# Minibinder substitutions against dTDP-4-dehydrorhamnose 3,5-epimerase

The binder covered a largely hydrophobic β-sheet surface, rich in aromatic residues and bordered by charged ones, on dTDP-4-dehydrorhamnose 3,5-epimerase from the Bacteroidota/Chlorobiota group. All structures and binding effects were computed, not measured.

Target sequence: MKEKPKIIEGGIFSDDRGTMRFVNDFRFDDIKRFYFIKHPDTSVVRAWQGHQFEKKYFYPISGSFVVAWVKIDDFENPSKDLIPEYHILSAENSEIISVPKGYANGLKALEANSELMIFSDMNLKDSDNEKKHFPSGWWLDWDEILEHK

Starting 64-residue minibinder: DDDDDDVIEVDLTVEKDEETGKIYLTIFFLGFSITLVADDYAEVLRKIERFARLARAYAKEKRR

A model of the two together, with the target as the first chain:
């Protein structure tokens, strides 16, 4: 029926001048905004950001993050038993997570001073008009992810 | 909101000239715009990453 989240894989090339990260399959055809977030420590959770009509793409700049997503059944009154999925993004692996519209996402740094870049197919004004926030304690126990690692 | 101190938002357009293959990246930041030229989307991503580092430094200086 609908698009599913996916990993757009890239690579890392190194030579005598340094290291270059790339994600050659990522296209900018519909991208209208980017923003970037720096988490000073691993205690900060930024969840859940619900985007009914907005697509988001997550790209690590430094450090590492857990990036989680959950498909929302009803944006006005979501079920509390939805099952999220997640992926660990690290700047040591050049890749982009694509999260389609109709999902909520959440973020937690796994290292101090981690930085994440986010791309969107909506400008800021349109995004602000439709986004919804749900409590971070829904669907995922953010503290248990650290225990498994 | 305290979360906004670590978040910087940037609007952009990315337009590809189908005849030349050149890509025009226009970045809108703090009331200004700049247009950059790239040969492919990989270069666009690298230019955006470089801009983001500069934008964070500028935004922190202005807020202080």
């Amino acid at each position: 029926m609908k698009e599913k989240p996916k990993i757009i894989e890239g690579g890392i090339f190194s030579d005598d001048r340094g290291t270059m990260r790339f994600v050659n399959d990522f296209r900018f055809d519909d991208i209208k905004r980017f923003y970037f977030i720096k988490h000073p420590d691993t205690s900060v959770v930024r969840a859940w950001q619900g985007h009914q009509f907005e697509k988001k793409y997550f790209y690590p700049i430094s450090g590492s993050f857990v990036v989680a997503w959950v498909k929302i059944d009803d944006f006005e009154n979501p079920s509390k038993d939805l099952i999220p999925e997640y992926h660990i993004l690290s700047a040591e692996n050049s890749e982009i997570i694509s999260v389609p519209k109709g999902y909520a996402n959440g973020l937690k740094a796994l290292e101090a001073n981690s930085e994440l870049m986010i791309f969107s197919d909506m400008n800021l004004k349109d995004s602000d008009n439709e986004k919804k926030h749900f409590p971070s304690g829904w669907w995922l126990d953010w503290d248990e992810i650290l225990e498994h690692k | 909101d305290d979360d906004d101190d670590d978040v910087i938002e940037v609007d952009l357009t990315v337009e590809k000239d189908e005849e030349t293959g050149k890509i025009y990246l226009t970045i809108f930041f703090l009331g200004f715009s700049i247009t950059l030229v790239a040969d492919d989307y990989a270069e666009v991503l690298r230019k955006i990453e470089r801009f983001a580092r500069l934008a964070r430094a500028y935004a922190k200086e202005k807020r202080r």

The binder's first strand paired with the target's K32–F36 strand through backbone hydrogen bonds, and its helix lay across target F28, F34, F36 and F119. Each candidate was made from, and compared with, the best design so far.

## 1. Y41H, K60D

In the binder's helix, Y41 lay against target R27 and F28 and hydrogen-bonded to D29, while K60 had no lasting contact. The substitutions were predicted to be advantageous and were carried forward. H41 hydrogen-bonded to target R27 and the F28 backbone, and D60 grazed target K38. Either the new bonds or the charge reversal near that lysine may have helped.

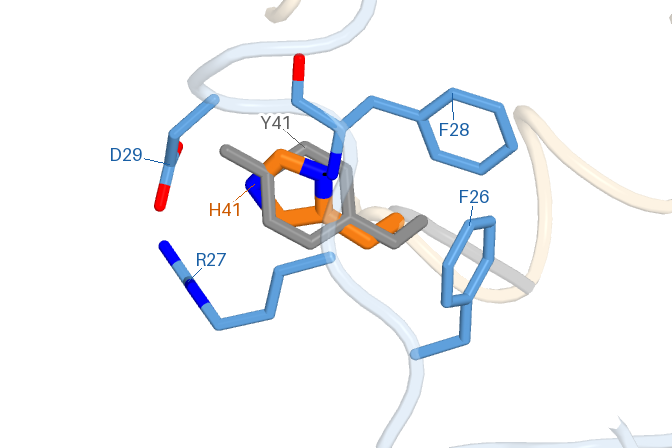
Binder Y41H beside target R27, F28 and D29, with the old side chain gray, the new one orange and target residues blue. Here and below, any dashes link polar atoms that lie close in one sampled model; the discussion ignores those that don't recur across predictions.

## 2. L12E, R46N

Strand residue L12 contacted target I31 through F34, and the binder's helical R46 touched target M20. The calculation strongly disfavored this candidate, which could not be placed reliably on the target. Burying a carboxylate beside target I31 and F34 was a plausible cause, although R46N was not tested separately.

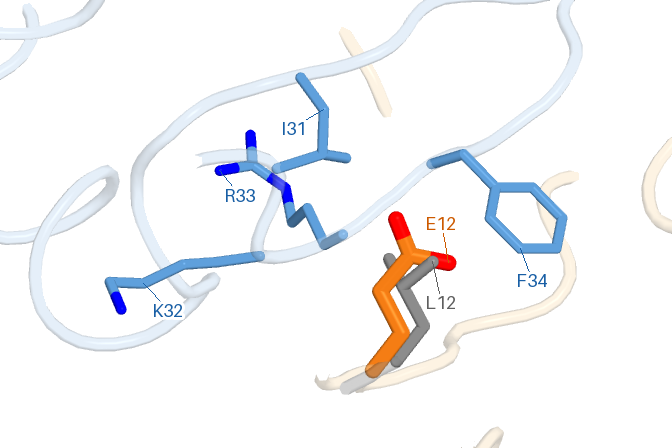
Binder L12E with target I31, K32, R33 and F34.

## 3. V7M, D11L, V44Y

On the strand, V7 touched target I37, and D11 brushed target K32, R33, N123 and L124. Helix residue V44 rested on target F28. Together the substitutions were predicted to be severely damaging. No dependable binding geometry emerged to explain this, though tyrosine may have been too large for the space at position 44.

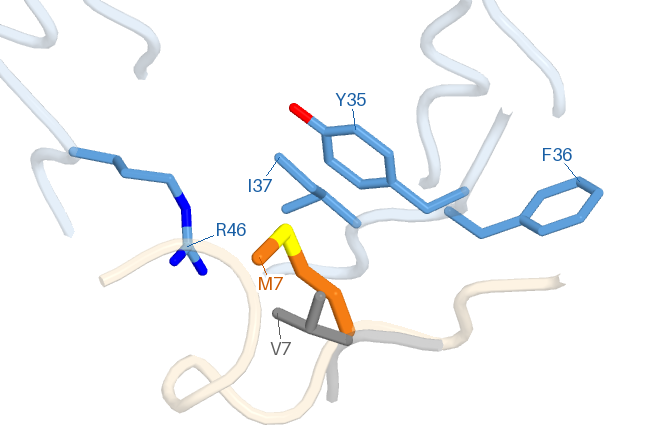
Binder V7M near target Y35, F36 and I37.

## 4. L12F, V14K, L45A

L12 adjoined target I31 and F34, its strand neighbor V14 met target F28, and helical L45 sat among target V23, F28, Y59 and F119. This candidate was far less likely to bind, by the model, and its placement was uncertain. Added bulk, a new charge and a shortened side chain could each have disrupted this hydrophobic cluster.

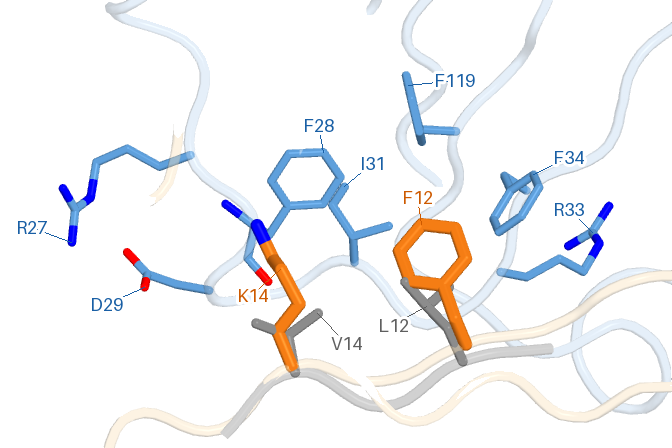
Binder L12F and V14K, laid onto the earlier design's pose, near target F28, I31 and F34.

## 5. A42S, E49S, F51E

Along the helix, A42 touched target N24, E49 made a salt bridge with target R21 and a hydrogen bond with Y59, and F51 met target F34. The set was computed to be highly unfavorable. S42 hydrogen-bonded to N24, but S49 only skimmed the target and E51 made no persistent contact. Lost packing, including that of binder A55 and R56, probably outweighed the new bond.

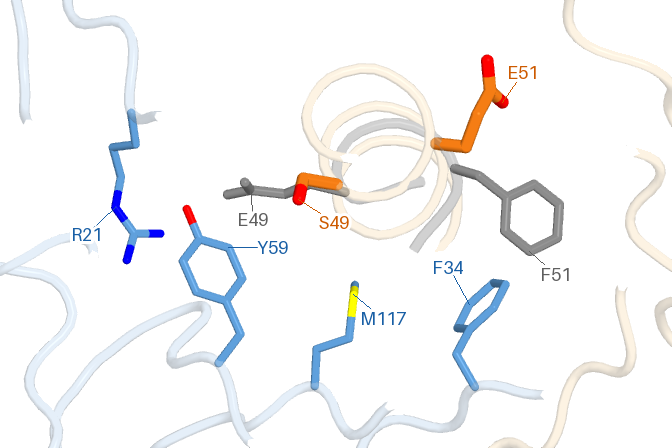
Binder E49S and F51E with target R21, F34, Y59 and M117.

## 6. F51I, R56F

F51 contacted target F34, while R56, further along the helix, lay against target F36 and K38 and formed a salt bridge with E115. The calculation disfavored the pair. F56 spread over target F36, I37, K38, I61 and E115, but I51 no longer reached F34. The broader packing apparently did not repay the loss of the salt bridge, the aromatic contact, or both.

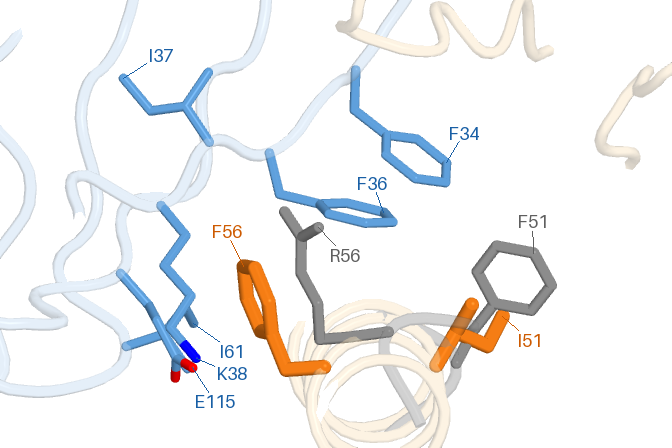
Binder R56F and F51I among target F34, F36, K38 and E115.

## 7. I8Y, L12Y, I48V

Strand residue I8 paired with target F36, L12 contacted target I31 through F34, and helical I48 nestled among target F28, F34, M117 and F119. The combination was predicted to be very damaging and yielded no trustworthy complex. The bulky tyrosines may have obstructed strand pairing, but their effects were not separated from that of I48V.

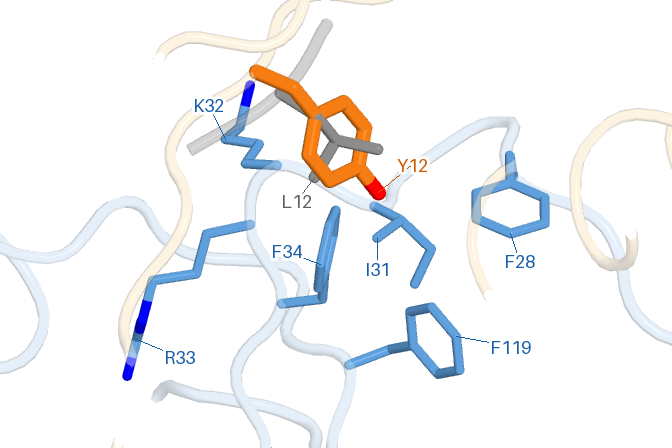
Binder L12Y near target F28, I31, F34 and F119.

## 8. I8V, L12M, R56E

I8 and L12 made backbone hydrogen bonds with target F36 and K32, respectively, and R56 paired with target E115. By the model, the resulting candidate was much less likely to bind. Its position was unresolved. Repulsion between E56 and target E115 was one possible cause, and poorer strand packing another.

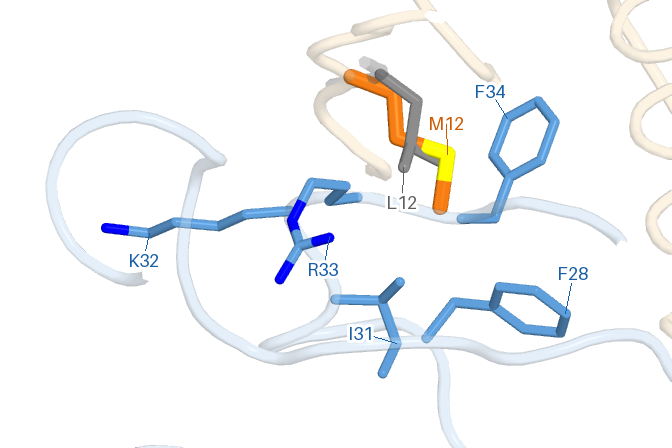
Binder L12M beside target F28, I31 and F34.

## 9. D6N, E9Q, L12I

Loop residue D6 shared a backbone hydrogen bond with target K38. On the strand, E9 formed a salt bridge with target R33 and touched Y35 and L124, while L12 contacted target I31 through F34. These substitutions were computed to be favorable, giving a new best design so far. N6 and I12 preserved the backbone bonds, Q9 hydrogen-bonded to R33, and binder D11 engaged target N123 and the L124 backbone. The strand may have seated better, though no single substitution could be credited.

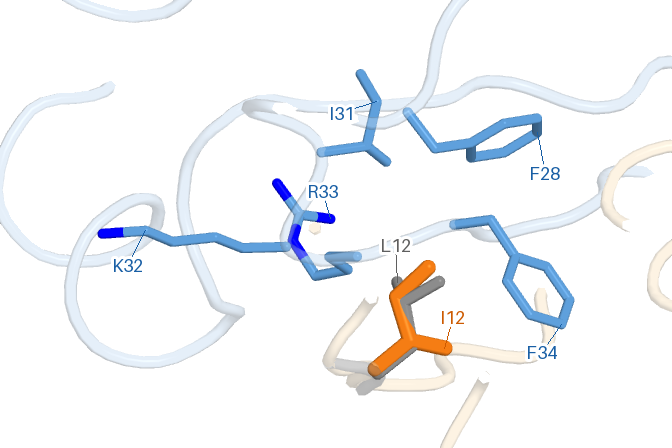
Binder L12I with target I31, K32, R33 and F34.

## 10. D2E, Q9S, F51M

Loop residue D2 formed a salt bridge with target K131, Q9 engaged target R33, Y35 and L124, and F51 touched target F34. This candidate was heavily disfavored by the calculation. E2 and M51 made no stable contacts, S9 kept only L124, and binder N6 lost its backbone bond to target K38. Both strand and helix seemed to lose support.

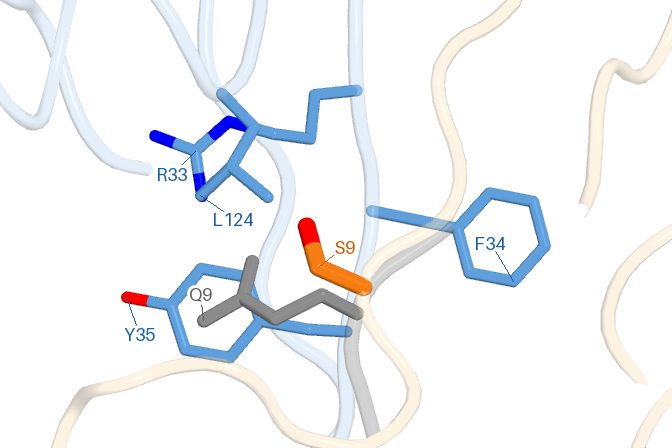
Binder Q9S near target R33, Y35 and L124.

## 11. D2E, I48V

D2 paired with target K131, and I48 sat among target F28, F34, M117 and F119. The substitutions were predicted to be tolerated, with essentially no change, and were not adopted. V48 kept the same partners, whereas E2 lost the salt bridge. That bridge therefore appeared dispensable, pointing to Q9S or F51M as the problem in candidate 10.

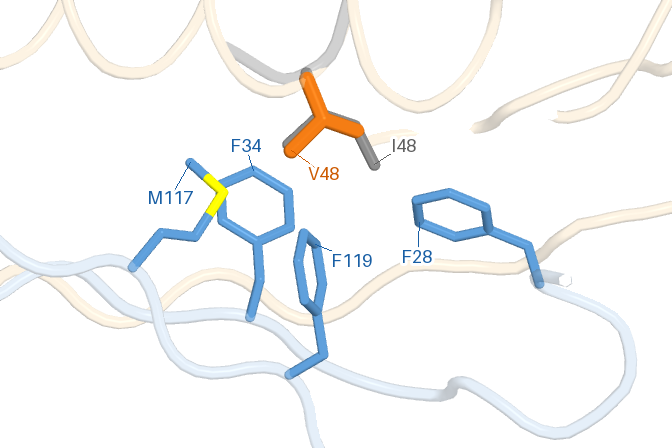
Binder I48V among target F28, F34, M117 and F119.

## 12. I8V, L30R

I8 lay against target F36 and hydrogen-bonded to its backbone, while loop residue L30 had no regular target partner. The pair was computed to be unfavorable. V8 only brushed target F34 through F36 and lacked the backbone bond, suggesting that the shorter side chain held the strand less well. An effect of L30R on the binder's fold remained possible.

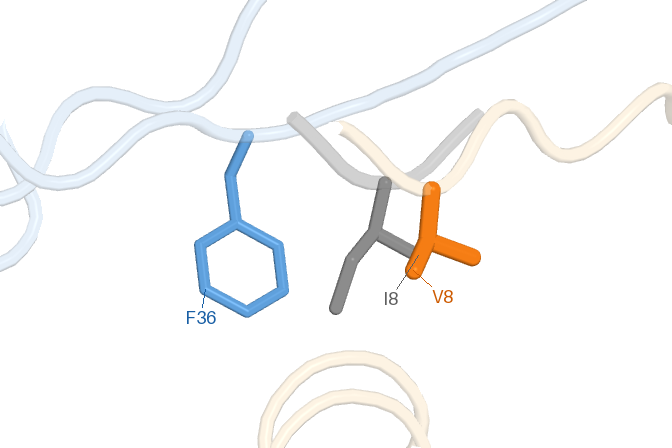
Binder I8V beside target F36.

## 13. D1K, V14I, H41N

Terminal D1 grazed target L124, D128 and K131, V14 touched target F28, and H41 hydrogen-bonded to target R27 and the F28 backbone. The model rated this candidate less likely to bind. K1 was disengaged and I14 still met F28, while N41 kept its F28 packing without the hydrogen bonds. Their loss was the most evident, though unproven, explanation.

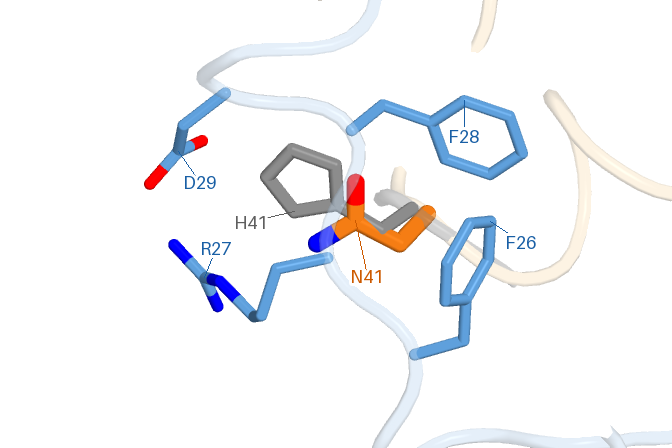
Binder H41N with target R27, F28 and D29.

## 14. D4M, V44A, L45E

Loop residue D4 made a salt bridge with target R46. V44 and L45 both covered target F28, with L45 also reaching target V23, Y59 and F119. Replacing them was predicted to be highly damaging and left no credible bound arrangement. A charge within the aromatic patch was probably costly, and the other substitutions may have compounded it.

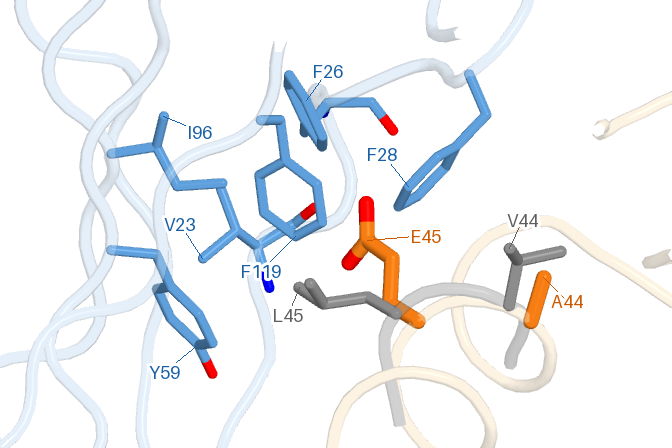
Binder L45E and V44A, laid onto the earlier design's pose, near target V23, F28, Y59 and F119.

## 15. A42M, L45Q, E49K

A42 lightly touched target N24, L45 occupied the hydrophobic patch, and E49 engaged target R21 and Y59. The calculation disfavored these substitutions by a wide margin. The binder shifted, bringing Q45 to target F22, V23 and F28 and K49 to target M20 and F22, with M42 left free. Backbone bonds to target F36 and K38 disappeared. Polarity at position 45, or repulsion between K49 and target R21, may have driven the movement.

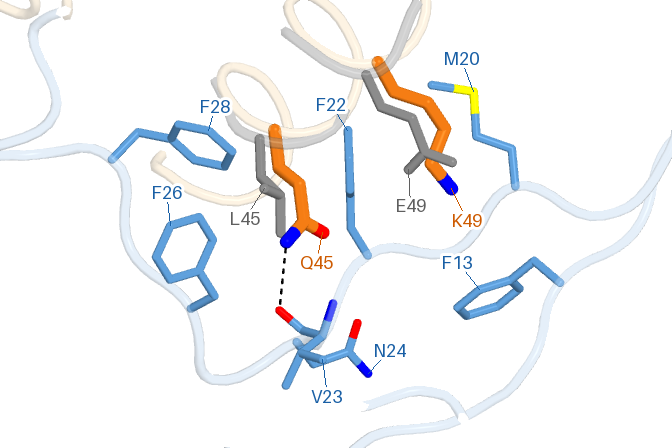
Binder L45Q and E49K near target M20, F22, V23 and F28, with the old binder laid onto the new pose.

## 16. I8V, K62L

I8 paired with target F36, whereas K62, near the end of the helix, made no sustained contact. This candidate was less likely to bind, by the model. L62 remained off the interface, and V8 again lost its hold on F36. The same result alongside a different second substitution implicated I8V itself.

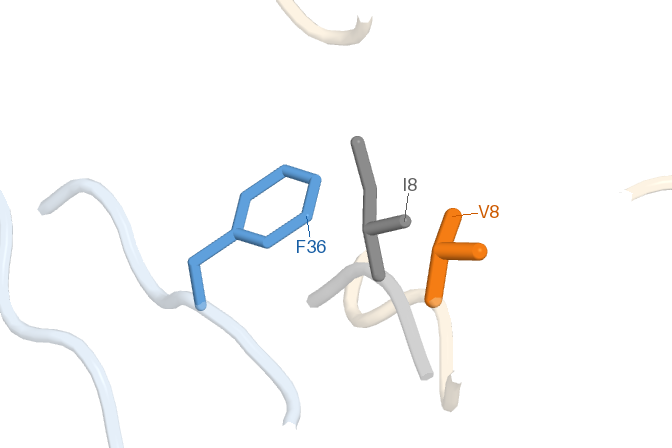
Binder I8V and target F36.

## 17. F32R, E49L, E61A

Binder F32, in the third strand, and E61, in the helix, had no consistent target contacts, while E49 bonded to target R21 and Y59. The substitutions were favored by the calculation and were retained. L49 rested against Y59, and binder R32 and A61 stayed clear of the target. Hydrophobic packing may have served better than the salt bridge, and binder R53 no longer approached the like-charged target R21. Indirect contributions from the other substitutions were not excluded.

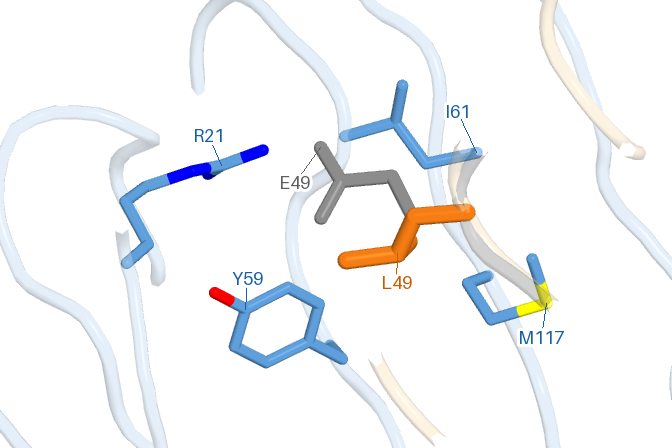
Binder E49L among target R21, Y59, I61 and M117.

## 18. D11S, I12L, A59V

D11 engaged target N123 and L124, I12 contacted target I31, K32 and F34, and helical A59 had no steady partner. The set was computed to be roughly neutral and was not kept. S11 lost the L124 hydrogen bond, L12 preserved strand pairing and added target R33, and V59 remained unengaged. Leucine and isoleucine thus seemed similarly suited to position 12.

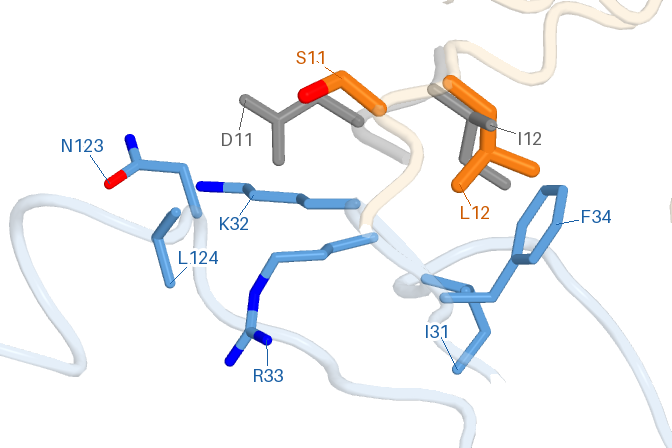
Binder I12L and D11S with target I31, K32, F34, N123 and L124.

## 19. I12F, R46Q, L49V

I12 made a backbone hydrogen bond with target K32, binder R46 touched target M20, and L49 met target Y59. These substitutions were predicted to be damaging. Q46 and V49 kept their partners, and F12 reached target F28, but the K32 bond was lost, as were binder D11's contacts. The larger ring may have pushed the strand out of place.

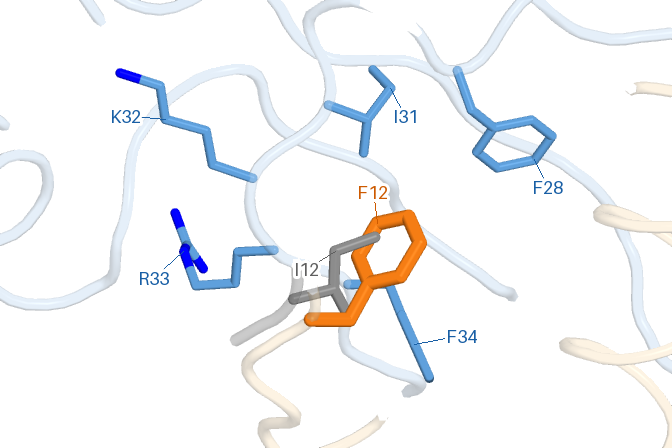
Binder I12F near target F28, I31, K32 and F34.

## The best design and the target's preferences

Candidate 17 was the best overall: DDDDDNVIQVDITVEKDEETGKIYLTIFFLGRSITLVADDHAEVLRKILRFARLARAYADAKRR

It carried D6N, E9Q, L12I, F32R, Y41H, E49L, K60D and E61A. By the model, it was far more likely to bind than the starting design, and its interface was predicted with confidence.

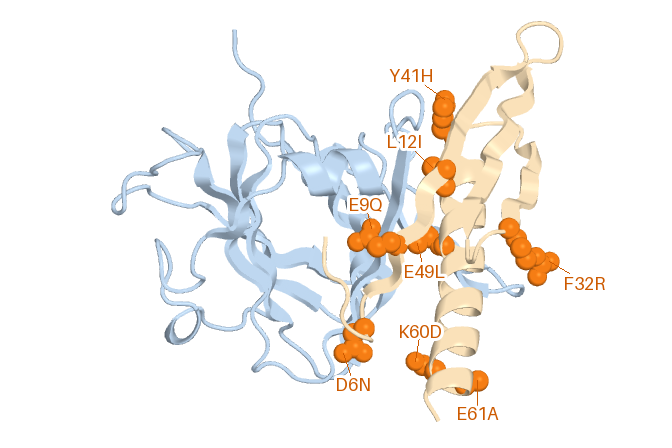
The final complex, with the target pale blue, the binder pale orange and side chains that differ from the start as orange spheres.

The predictions favored a binder whose residues 6, 8, 10 and 12 paired with the backbone of target K38, F36, F34 and K32. They preferred isoleucine at position 8, isoleucine or leucine at 12, and a polar side chain at 9 long enough to reach target R33.

On the helix, they favored aliphatic residues at 44, 45 and 48 around target F28, with either isoleucine or valine at 48, plus leucine at 49 against target Y59 and phenylalanine at 51 against target F34. Polar residues suited the rim, where binder H41 met target R27 through D29, R56 met target E115, and D60 met target K38.

Although substitutions were always tested in groups, the predictions argued against charged or aromatic residues at 12, valine at 8, small or polar residues at 45, and replacement of binder F51 or R56. New contacts generally did not compensate for broken strand pairing or an uncovered aromatic patch.